# Designing a nanobody against EthD

The target is the ethyl tert-butyl ether degradation protein EthD from Sphingomonadaceae: MARYLLLALNGPTSGEGDEETYNEWYRTTHLPDLLALDGIETAERFEVVMSNTQWPYVAAYTIETDDIDTLLQDMTDKPRPFSPTFDRSKSAFILARKLKD

The starting binder is this nanobody, numbered sequentially along its chain: QVQLVESGGGLVQAGGSLRLSCAASGFTIKIYNAAWYRQAPGKEREWVAAISGSGGTTRYADSVKGRFTISRDNAKNTVYLQMNSLKPEDTAVYYCNVYLDLGDAGLLEYWGQGTQVTVSA

This is the structural model for those sequences.
């Protein structure tokens, strides 16, 4: 087993009420859907308080798996429905493996 | 450096065949979905075919079904498009695309530079 950290950097669309809808969808639908995937151990969301980047929110997933390629494949081959208030044009990610001692 | 390089294009008579290759370097293509697109002069780029990272699912535009076959050889880090029964309307620059849609983490994709296919009457 190896341990990974996946940070998803994103935000809502800019319409009135969009941020509330985006946060509700993330909390009630998206995080539970990702937690149901084999290998995702935790899922938490954070509001950015200080950064030199543009993204207002971070979703942080901890992953423990012996086959990261299978997890990534499942994510891409079986897309999850997204709120229309999720701004897909402004997103980024970091997938990192925990260093070994 | 990361890149995709298409090859195998050229001039062929109608009814002929060509096999396009798309070789990846600087990264492993295995987990990426792959697709071929084409663009004829004065037209918008159109999707032609796609194959899943596992190779288990292939899809084709109606205009090429039965004539084109997409495949991959992950050991060679390469995607292929076998084009049979070519028609003049298949004349275009063909582009290779690979992508990984990670949902809320976003889309990671790469494009090749394209290879010209010309089908003469």
């Amino acid at each position: 087993m190896a341990r990974y950290l996946l940070l998803a950097l994103n935000g809502p669309t800019s319409g009135e009420g969009d941020e509330e809808t985006y946060n509700e969808w993330y909390r009630t639908t998206h995080l539970p859907d990702l937690l149901a995937l084999d290998g995702i151990e935790t899922a938490e969301r954070f509001e950015v308080v200080m950064s030199n980047t543009q993204w207002p929110y971070v979703a942080a997933y901890t992953i423990e798996t012996d086959d990261i390629d299978t997890l990534l494949q499942d994510m891409t081959d079986k897309p999850r429905p997204f709120s229309p208030t999720f701004d897909r044009s402004k997103s980024a990610f970091i997938l990192a493996r925990k260093l070994k001692d | 450096q990361v890149q995709l390089v298409e090859s195998g294009g050229g001039l062929v008579q109608a009814g002929g065949s060509l096999r396009l290759s798309c070789a990846a370097s600087g990264f492993t293509i295995k987990i990426y979905n792959a697709a071929w697109y084409r663009q004829a002069p004065g037209k918008e780029r159109e999707w032609v075919a796609a194959i899943s990272g596992s190779g288990g699912t292939t899809r084709y535009a109606d205009s090429v079904k039965g004539r084109f076959t997409i495949s991959r050889d992950n050991a060679k880090n390469t995607v292929y498009l076998q084009m049979n029964s070519l028609k003049p309307e298949d004349t275009a620059v063909y582009y290779c695309n690979v992508y990984l849609d990670l949902g809320d983490a976003g889309l990671l994709e790469y494009w090749g530079q394209g290879t010209q296919v010309t089908v003469s009457a």

Every structure and outcome here is a computed prediction about the interface, and none has been measured in an experiment.

## The binder's three loops

We begin in round 1 with p.Ser52Ala/p.Asp101Ser/p.Ala105Leu, which is inferior to the starting design by the score. It removes a hydroxyl from the binder's CDR2 loop, while CDR3 loses a charge and gains a larger hydrophobic side chain. Neither design can be placed reliably on the target, so we have no contacts to explain the difference.

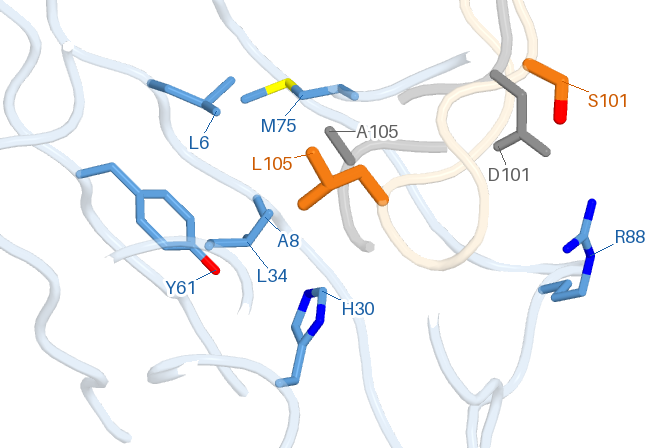
Binder replacements p.Asp101Ser/p.Ala105Leu, with old side chains in gray, new ones in orange and target residues, including Leu6, Tyr61 and Arg88, in blue. Here and below, any dashes link polar atoms that lie close in one sampled model; the text goes by what most predictions agree on, which may be fewer bonds.

Round 2 tries p.Ile31Leu/p.Asp101Gln, and the pair is predicted to destabilize the complex. A branch moves within a CDR1 side chain, and the CDR3 acid becomes a neutral amide. The binding mode is still uncertain, so the cause stays open and we keep the starting design.

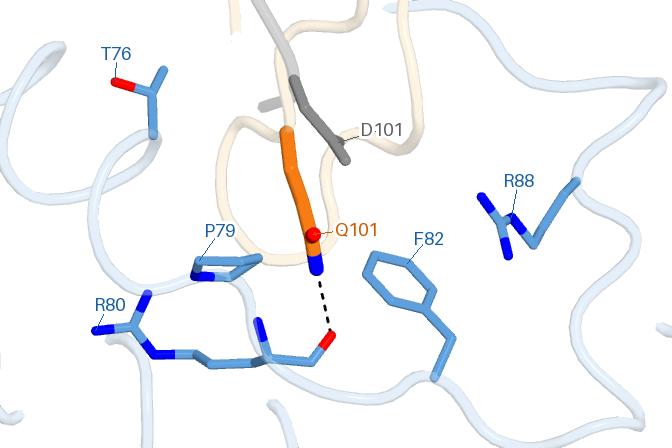
Binder replacement p.Asp101Gln with target Thr76, Pro79 and Arg88.

In round 3, p.Ala105Trp on its own is superior by the score. The nanobody now takes up a definite position, with the CDR3 tryptophan against the target's Leu6, Ile40, Tyr61, Leu71 and Met75. That patch is largely hydrophobic, and a broad indole ring plausibly anchors the loop there. This becomes the best design so far.

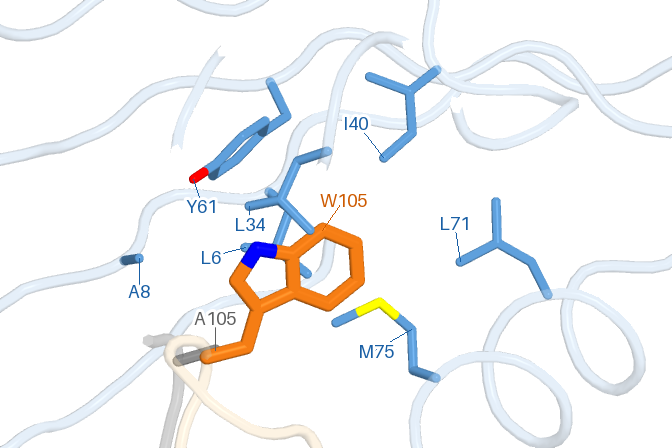
Binder replacement p.Ala105Trp among target Leu6, Ile40, Tyr61, Leu71 and Met75.

## CDR3 and the surface around target Met75

Round 4 brings p.Ser52Thr/p.Gly103Tyr/p.Trp105Ala, predicted to stabilize the complex greatly. The binder's Gly103 only grazes target Phe82 and Arg88. Tyrosine in its place lies against target His30, Leu34, Met75, Pro79, Arg80 and Phe82, and hydrogen-bonds to the backbone of Met75 and Lys78. The restored binder Ala105 sits on target Leu6, Ala8 and Phe93. Target Asp77, meanwhile, gains a light touch from binder Thr52 and a hydrogen bond from binder Asn33.

Tyrosine looks like the main contributor, since it offers both a ring to bury and a hydroxyl for backbone groups, but this round cannot separate the replacements. We carry all three forward.

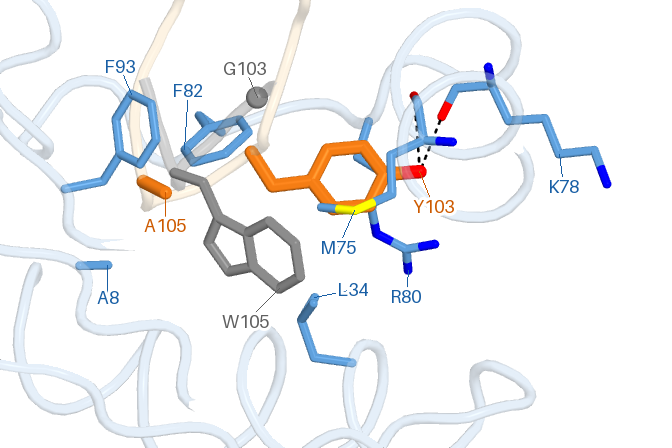
Binder replacements p.Gly103Tyr/p.Trp105Ala with target Ala8, Leu34, Met75, Phe82 and Phe93.

With p.Ser54Leu/p.Tyr103Arg/p.Gly106Gln, round 5 is far inferior by the score. No dependable binding mode remains. Beforehand, binder Ser54 and Gly106 only brush target Gln73 and Ser91, respectively, so the natural suspect is the exchange of a well-packed tyrosine for a flexible, charged arginine. The added bulk at the other two positions could also matter.

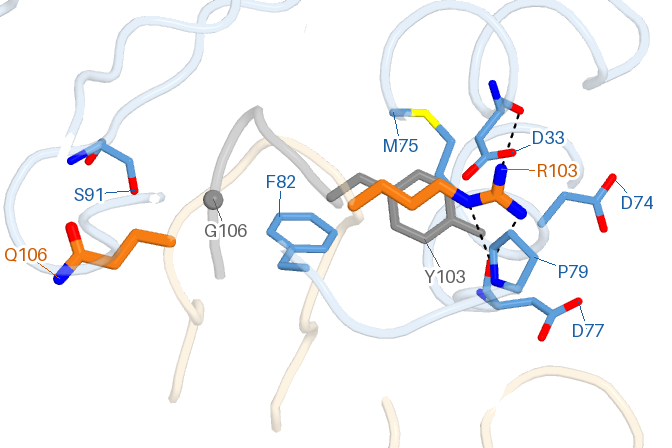
Binder replacements p.Tyr103Arg/p.Gly106Gln with target Met75, Pro79, Phe82 and Ser91.

## CDR1, CDR2 and the target helix from Asp69 to Asp77

Round 6 makes two conservative replacements, p.Ile31Val/p.Leu107Ile, and the result is superior by the score. Binder Ile31 rests on target Asp69, whereas the smaller valine also reaches target Leu72, as binder Leu100 now does. Binder position 107 stays at the fringe of target Arg88 with either side chain. Perhaps trimming CDR1 lets the loops settle closer to the helix. Both replacements join the best design so far.

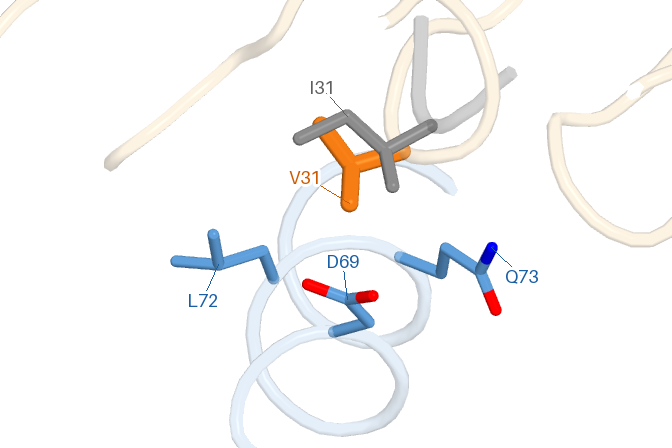
Binder replacement p.Ile31Val beside target Asp69, Leu72 and Gln73.

In round 7, p.Gly53Ala/p.Tyr103Gly is predicted to destabilize the complex. Here the contacts move in opposite directions. Binder position 53 goes from skimming target Gln73 to resting against it, and its backbone hydrogen-bonds to target Asp77. Glycine at binder position 103, however, gives up the tyrosine's packing and hydrogen bonds. The loss in CDR3 seems to outweigh any gain in CDR2.

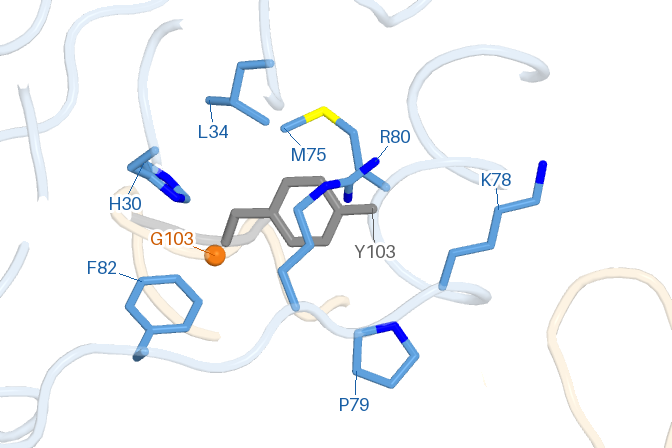
Binder replacement p.Tyr103Gly with target His30, Leu34, Met75 and Phe82.

Round 8, p.Ser54Thr/p.Leu102Phe/p.Tyr103Arg, comes out far inferior by the score. Binder Leu102 normally lies against target Met75 and Phe93, where a rigid phenyl ring may not fit, but the variant's placement is too uncertain to tell. Notice that arginine at 103 again accompanies the loss of a clear binding mode, this time with different partners.

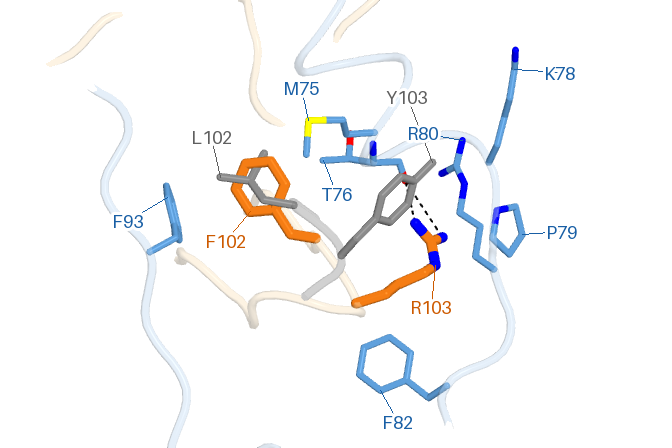
Binder replacements p.Leu102Phe/p.Tyr103Arg with target Met75, Arg80, Phe82 and Phe93.

For round 9 we have p.Asn33Ala/p.Gly53Ala, which is predicted to stabilize the complex. Shortening binder Asn33 sacrifices its packing against target Thr76 and its hydrogen bond to target Asp77. CDR2 takes over that acid, using the backbone of Ala53 and both the backbone and hydroxyl of Ser54. Binder Ala53 and Val31 also press against target Gln73.

Backbone amides and a hydroxyl make good partners for a carboxylate. We see similar CDR2 contacts in round 7, and here they come with binder Tyr103 intact. Both alanines are carried forward, although their separate contributions are unknown.

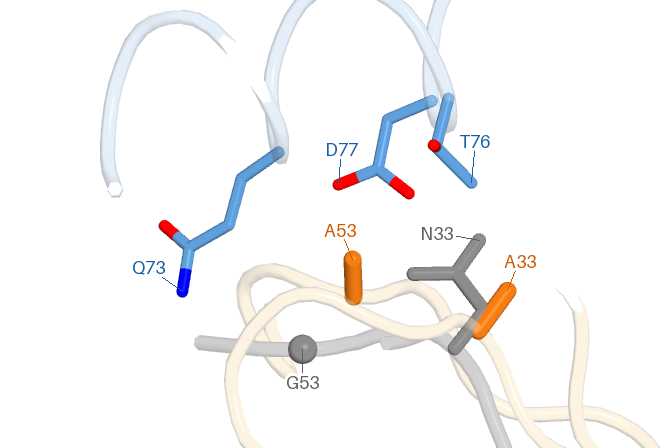
Binder replacements p.Asn33Ala/p.Gly53Ala beside target Gln73, Thr76 and Asp77.

## The target's strands and its loop around Arg88

Round 10 introduces p.Asp104Phe/p.Ala105Tyr, and the prediction is a strongly destabilized complex. Consider what these positions do in the best design so far. Binder Asp104 hydrogen-bonds to target Tyr26, His30 and Tyr61 through its side chain, and to target Asn10 through its backbone. Binder Ala105 fits against the target's strands. Phenylalanine cannot replace the carboxylate's bonds, and two new rings may overcrowd the site, which would explain why no reliable arrangement emerges.

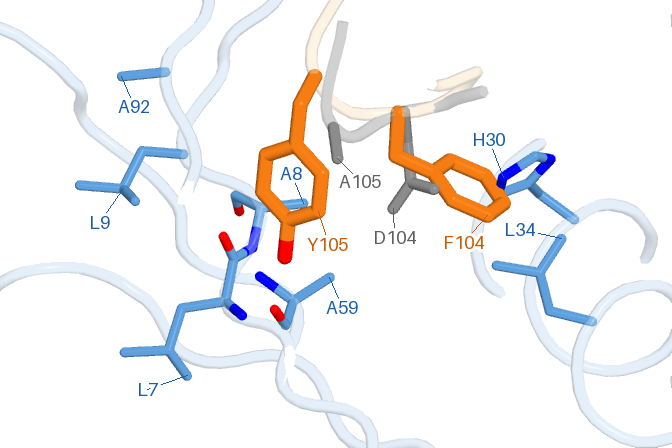
Binder replacements p.Asp104Phe/p.Ala105Tyr laid onto the earlier design's pose, with target Ala8, His30, Leu34 and Ala59.

Round 11 goes smaller with p.Tyr103Ala/p.Asp104Gly and is far inferior by the score. Binder Ala103 still touches target Met75 and makes a backbone hydrogen bond to target His30, but most of the ring's contacts disappear. Binder Gly104 keeps only glancing contacts. The loop is still at the target, apparently with too little side chain to grip it.

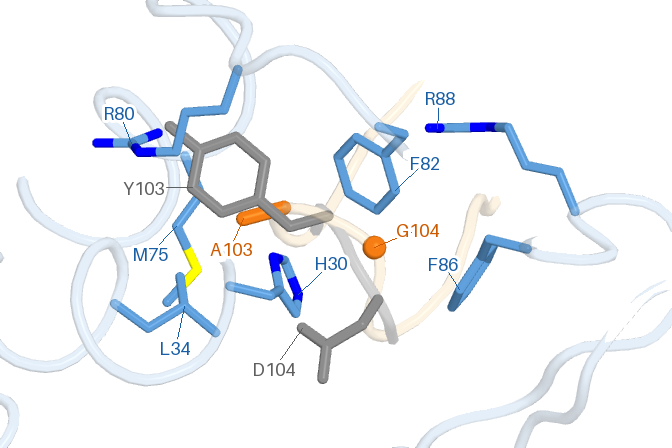
Binder replacements p.Tyr103Ala/p.Asp104Gly with target His30, Met75, Phe82 and Phe86.

A large destabilization is predicted for p.Ala53Ser/p.Leu102Ile/p.Ile107Lys in round 12. Binder Ser53 adds a hydrogen bond to target Asp77 but loses the packing against Gln73. Binder Ile102 keeps target Phe93 while trading Met75 for Leu6. And binder Lys107 puts a positive charge close to target Arg88. Repulsion and altered packing may both contribute, and the extra hydrogen bond does not rescue the combination.

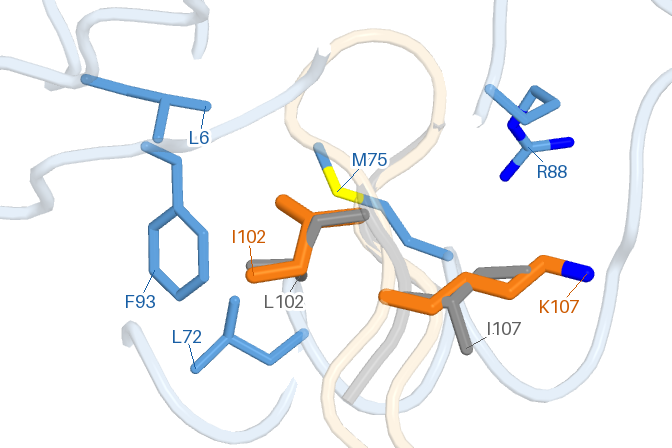
Binder replacements p.Leu102Ile/p.Ile107Lys with target Leu6, Met75, Arg88 and Phe93.

## Polar contacts in CDR2 and CDR3

Round 13 combines p.Thr52Val/p.Ser54Asn/p.Asp104Gly, and by the score it is far inferior. Binder Val52 rests on target Asp77 as threonine does, while binder Asn54 retains only the backbone bond to that acid. Glycine at binder position 104 again loses the hydrogen bonds to target Tyr26, His30 and Tyr61. Because binder Tyr103 is present this time, the case for the aspartate grows, though CDR2 may share the blame.

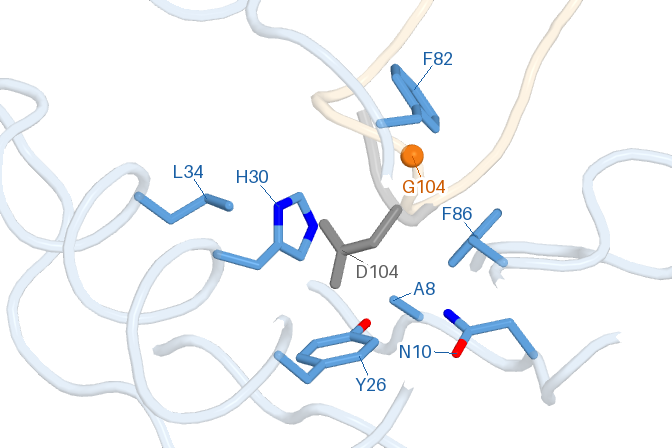
Binder replacement p.Asp104Gly with target Asn10, Tyr26, His30 and Phe86.

In round 14, p.Ser54Thr/p.Asp101Arg is predicted to destabilize the complex considerably. Binder Asp101 forms a salt bridge with target Arg88, and reversing the charge removes it, even though the new arginine finds target Pro79 and adds backbone bonding to Thr76. Its binder neighbours Leu102 and Tyr103 lose some of their hold on target Met75, suggesting that the disturbance spreads along CDR3. Binder Thr54, despite having a hydroxyl, lacks serine's side-chain bond to target Asp77.

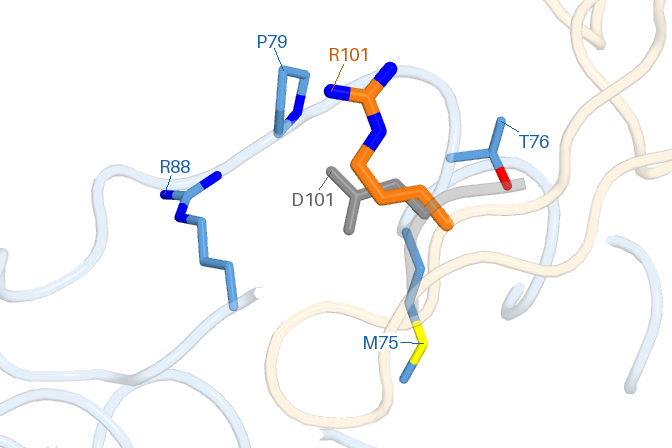
Binder replacement p.Asp101Arg with target Met75, Thr76, Pro79 and Arg88.

## Side-chain packing along the helix and strands

Round 15 takes p.Tyr103Gly alone, and it is inferior by the score. The packing against target His30, Leu34, Met75, Arg80 and Phe82 and the bonds to the target backbone give way to faint contact with Phe82 and Arg88. Now we can credit the tyrosine directly. The penalty is smaller than in round 11, which hints that losing binder Asp104 adds a cost there.

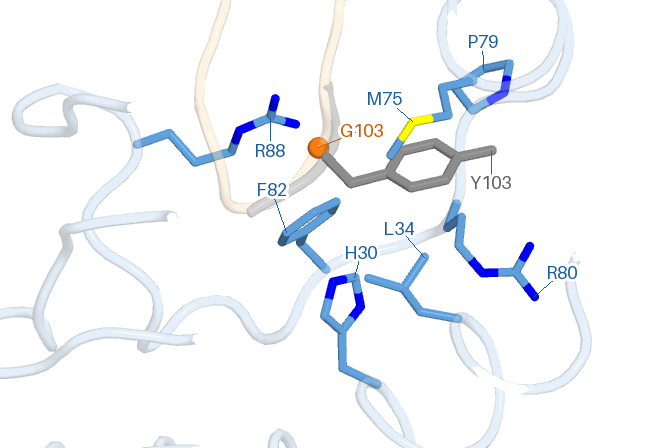
Binder replacement p.Tyr103Gly with target His30, Leu34, Met75, Phe82 and Arg88.

Next is round 16, p.Thr52Ser/p.Ala105Met, with a sharp predicted destabilization. Binder Thr52 loses a methyl group beside target Asp77, a long side chain replaces the alanine facing target Leu6, Ala8 and Phe93, and the nanobody no longer docks convincingly.

Why might methionine be a problem where tryptophan helps in round 3? That earlier binder has glycine at 103, so perhaps the room for bulk at 105 disappears once Tyr103 is present. This remains an inference, because position 52 changes too.

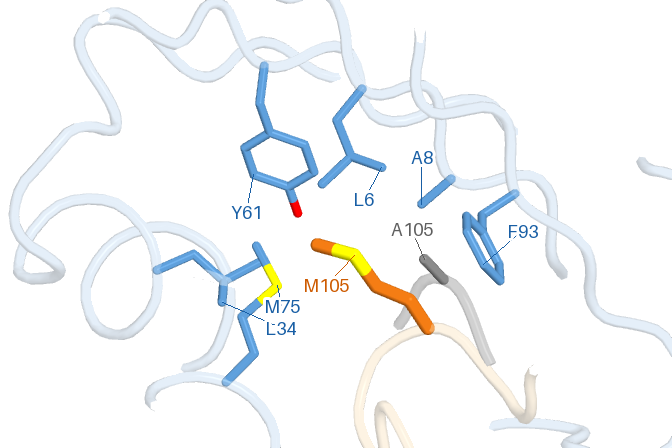
Binder replacement p.Ala105Met among target Leu6, Ala8, Tyr61, Met75 and Phe93.

Round 17, p.Tyr99Thr, is about level by the score. The binder's contact with target Thr76 becomes marginal, and its neighbouring Leu100 comes off target Leu72. This tyrosine therefore seems to contribute much less than the one at 103. With no gain from the replacement, the best design so far keeps Tyr99.

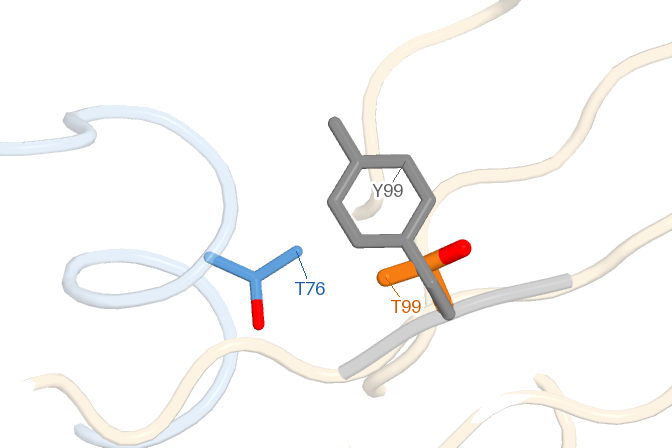
Binder replacement p.Tyr99Thr beside target Thr76.

Round 18 places three serines in CDR3, p.Tyr103Ser/p.Asp104Ser/p.Gly106Ser, and proves far inferior by the score. Binder Ser103 retains contact with target Leu34 and a bond to the Met75 backbone, and binder Ser106 newly engages target Ala92 and Phe93. Binder Ser104, though, makes none of the aspartate's hydrogen bonds. Small hydroxyl side chains apparently cannot stand in for both a broad ring and a carboxylate.

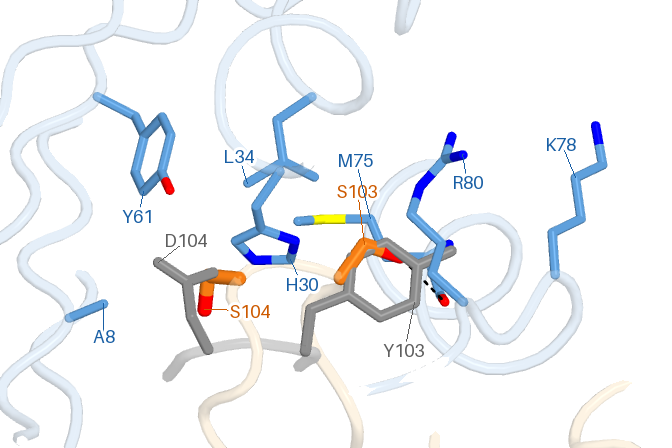
Binder replacements p.Tyr103Ser/p.Asp104Ser with target His30, Leu34, Tyr61 and Met75.

In round 19, the single replacement p.Ala53Asp is predicted to destabilize the complex severely. Binder Ala53 lies against target Gln73 with its backbone bonded to target Asp77, and with aspartate there the binding mode becomes uncertain. The likely reason is repulsion between neighbouring acids, perhaps compounded by the extra bulk.

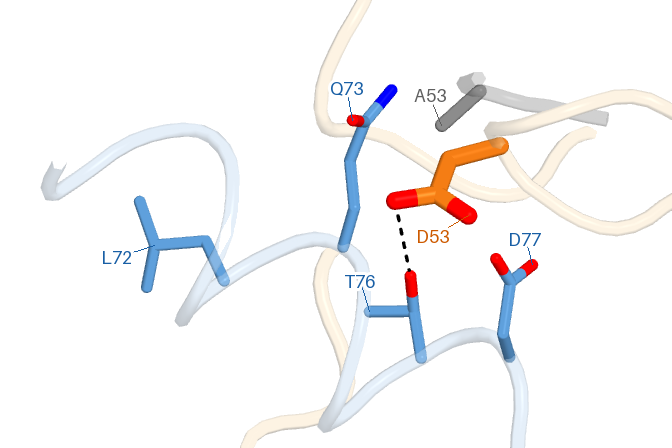
Binder replacement p.Ala53Asp beside target Leu72, Gln73, Thr76 and Asp77.

## The interface as a whole

The best design overall comes from round 9. It carries p.Ile31Val/p.Asn33Ala/p.Ser52Thr/p.Gly53Ala/p.Gly103Tyr/p.Leu107Ile, is far superior to the start by the score, and has a confidently predicted interface.

Here is its sequence: QVQLVESGGGLVQAGGSLRLSCAASGFTIKVYAAAWYRQAPGKEREWVAAITASGGTTRYADSVKGRFTISRDNAKNTVYLQMNSLKPEDTAVYYCNVYLDLYDAGILEYWGQGTQVTVSA

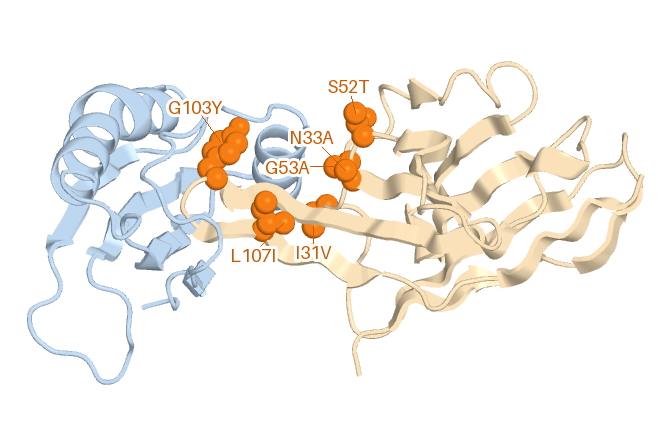
The whole final complex, with the target in pale blue, the binder in pale orange and side chains that differ from the start as orange spheres.

So what does EthD want from a binder? The predictions favor a CDR3 that combines hydrophobic packing with well-placed polar groups. At binder position 103 they favor tyrosine, which lies among target His30, Leu34, Met75 and Phe82 and bonds to the target backbone. At 104 they favor aspartate, paired with target Tyr26, His30 and Tyr61, and at 101 another aspartate, opposite target Arg88. Binder Leu102 and a small Ala105 cover the hydrophobic surface around target Phe93. Of these choices, only the tyrosine is supported by a replacement made alone.

Along the target helix, the predictions favor compact side chains. Binder Val31 sits against target Asp69, Leu72 and Gln73, while binder Thr52, Ala53 and Ser54 gather around target Asp77. Binder Lys30 adds a modelled salt bridge to target Asp69, although no round tests it, and binder position 99 tolerates threonine.

The clearest things to avoid in the binder, by these predictions, are an acid at 53 and the loss of the ring at 103. The combined replacements also argue against removing the carboxylate at 104, placing positive charge at 101, 103 or 107, and enlarging position 105 once Tyr103 is in place.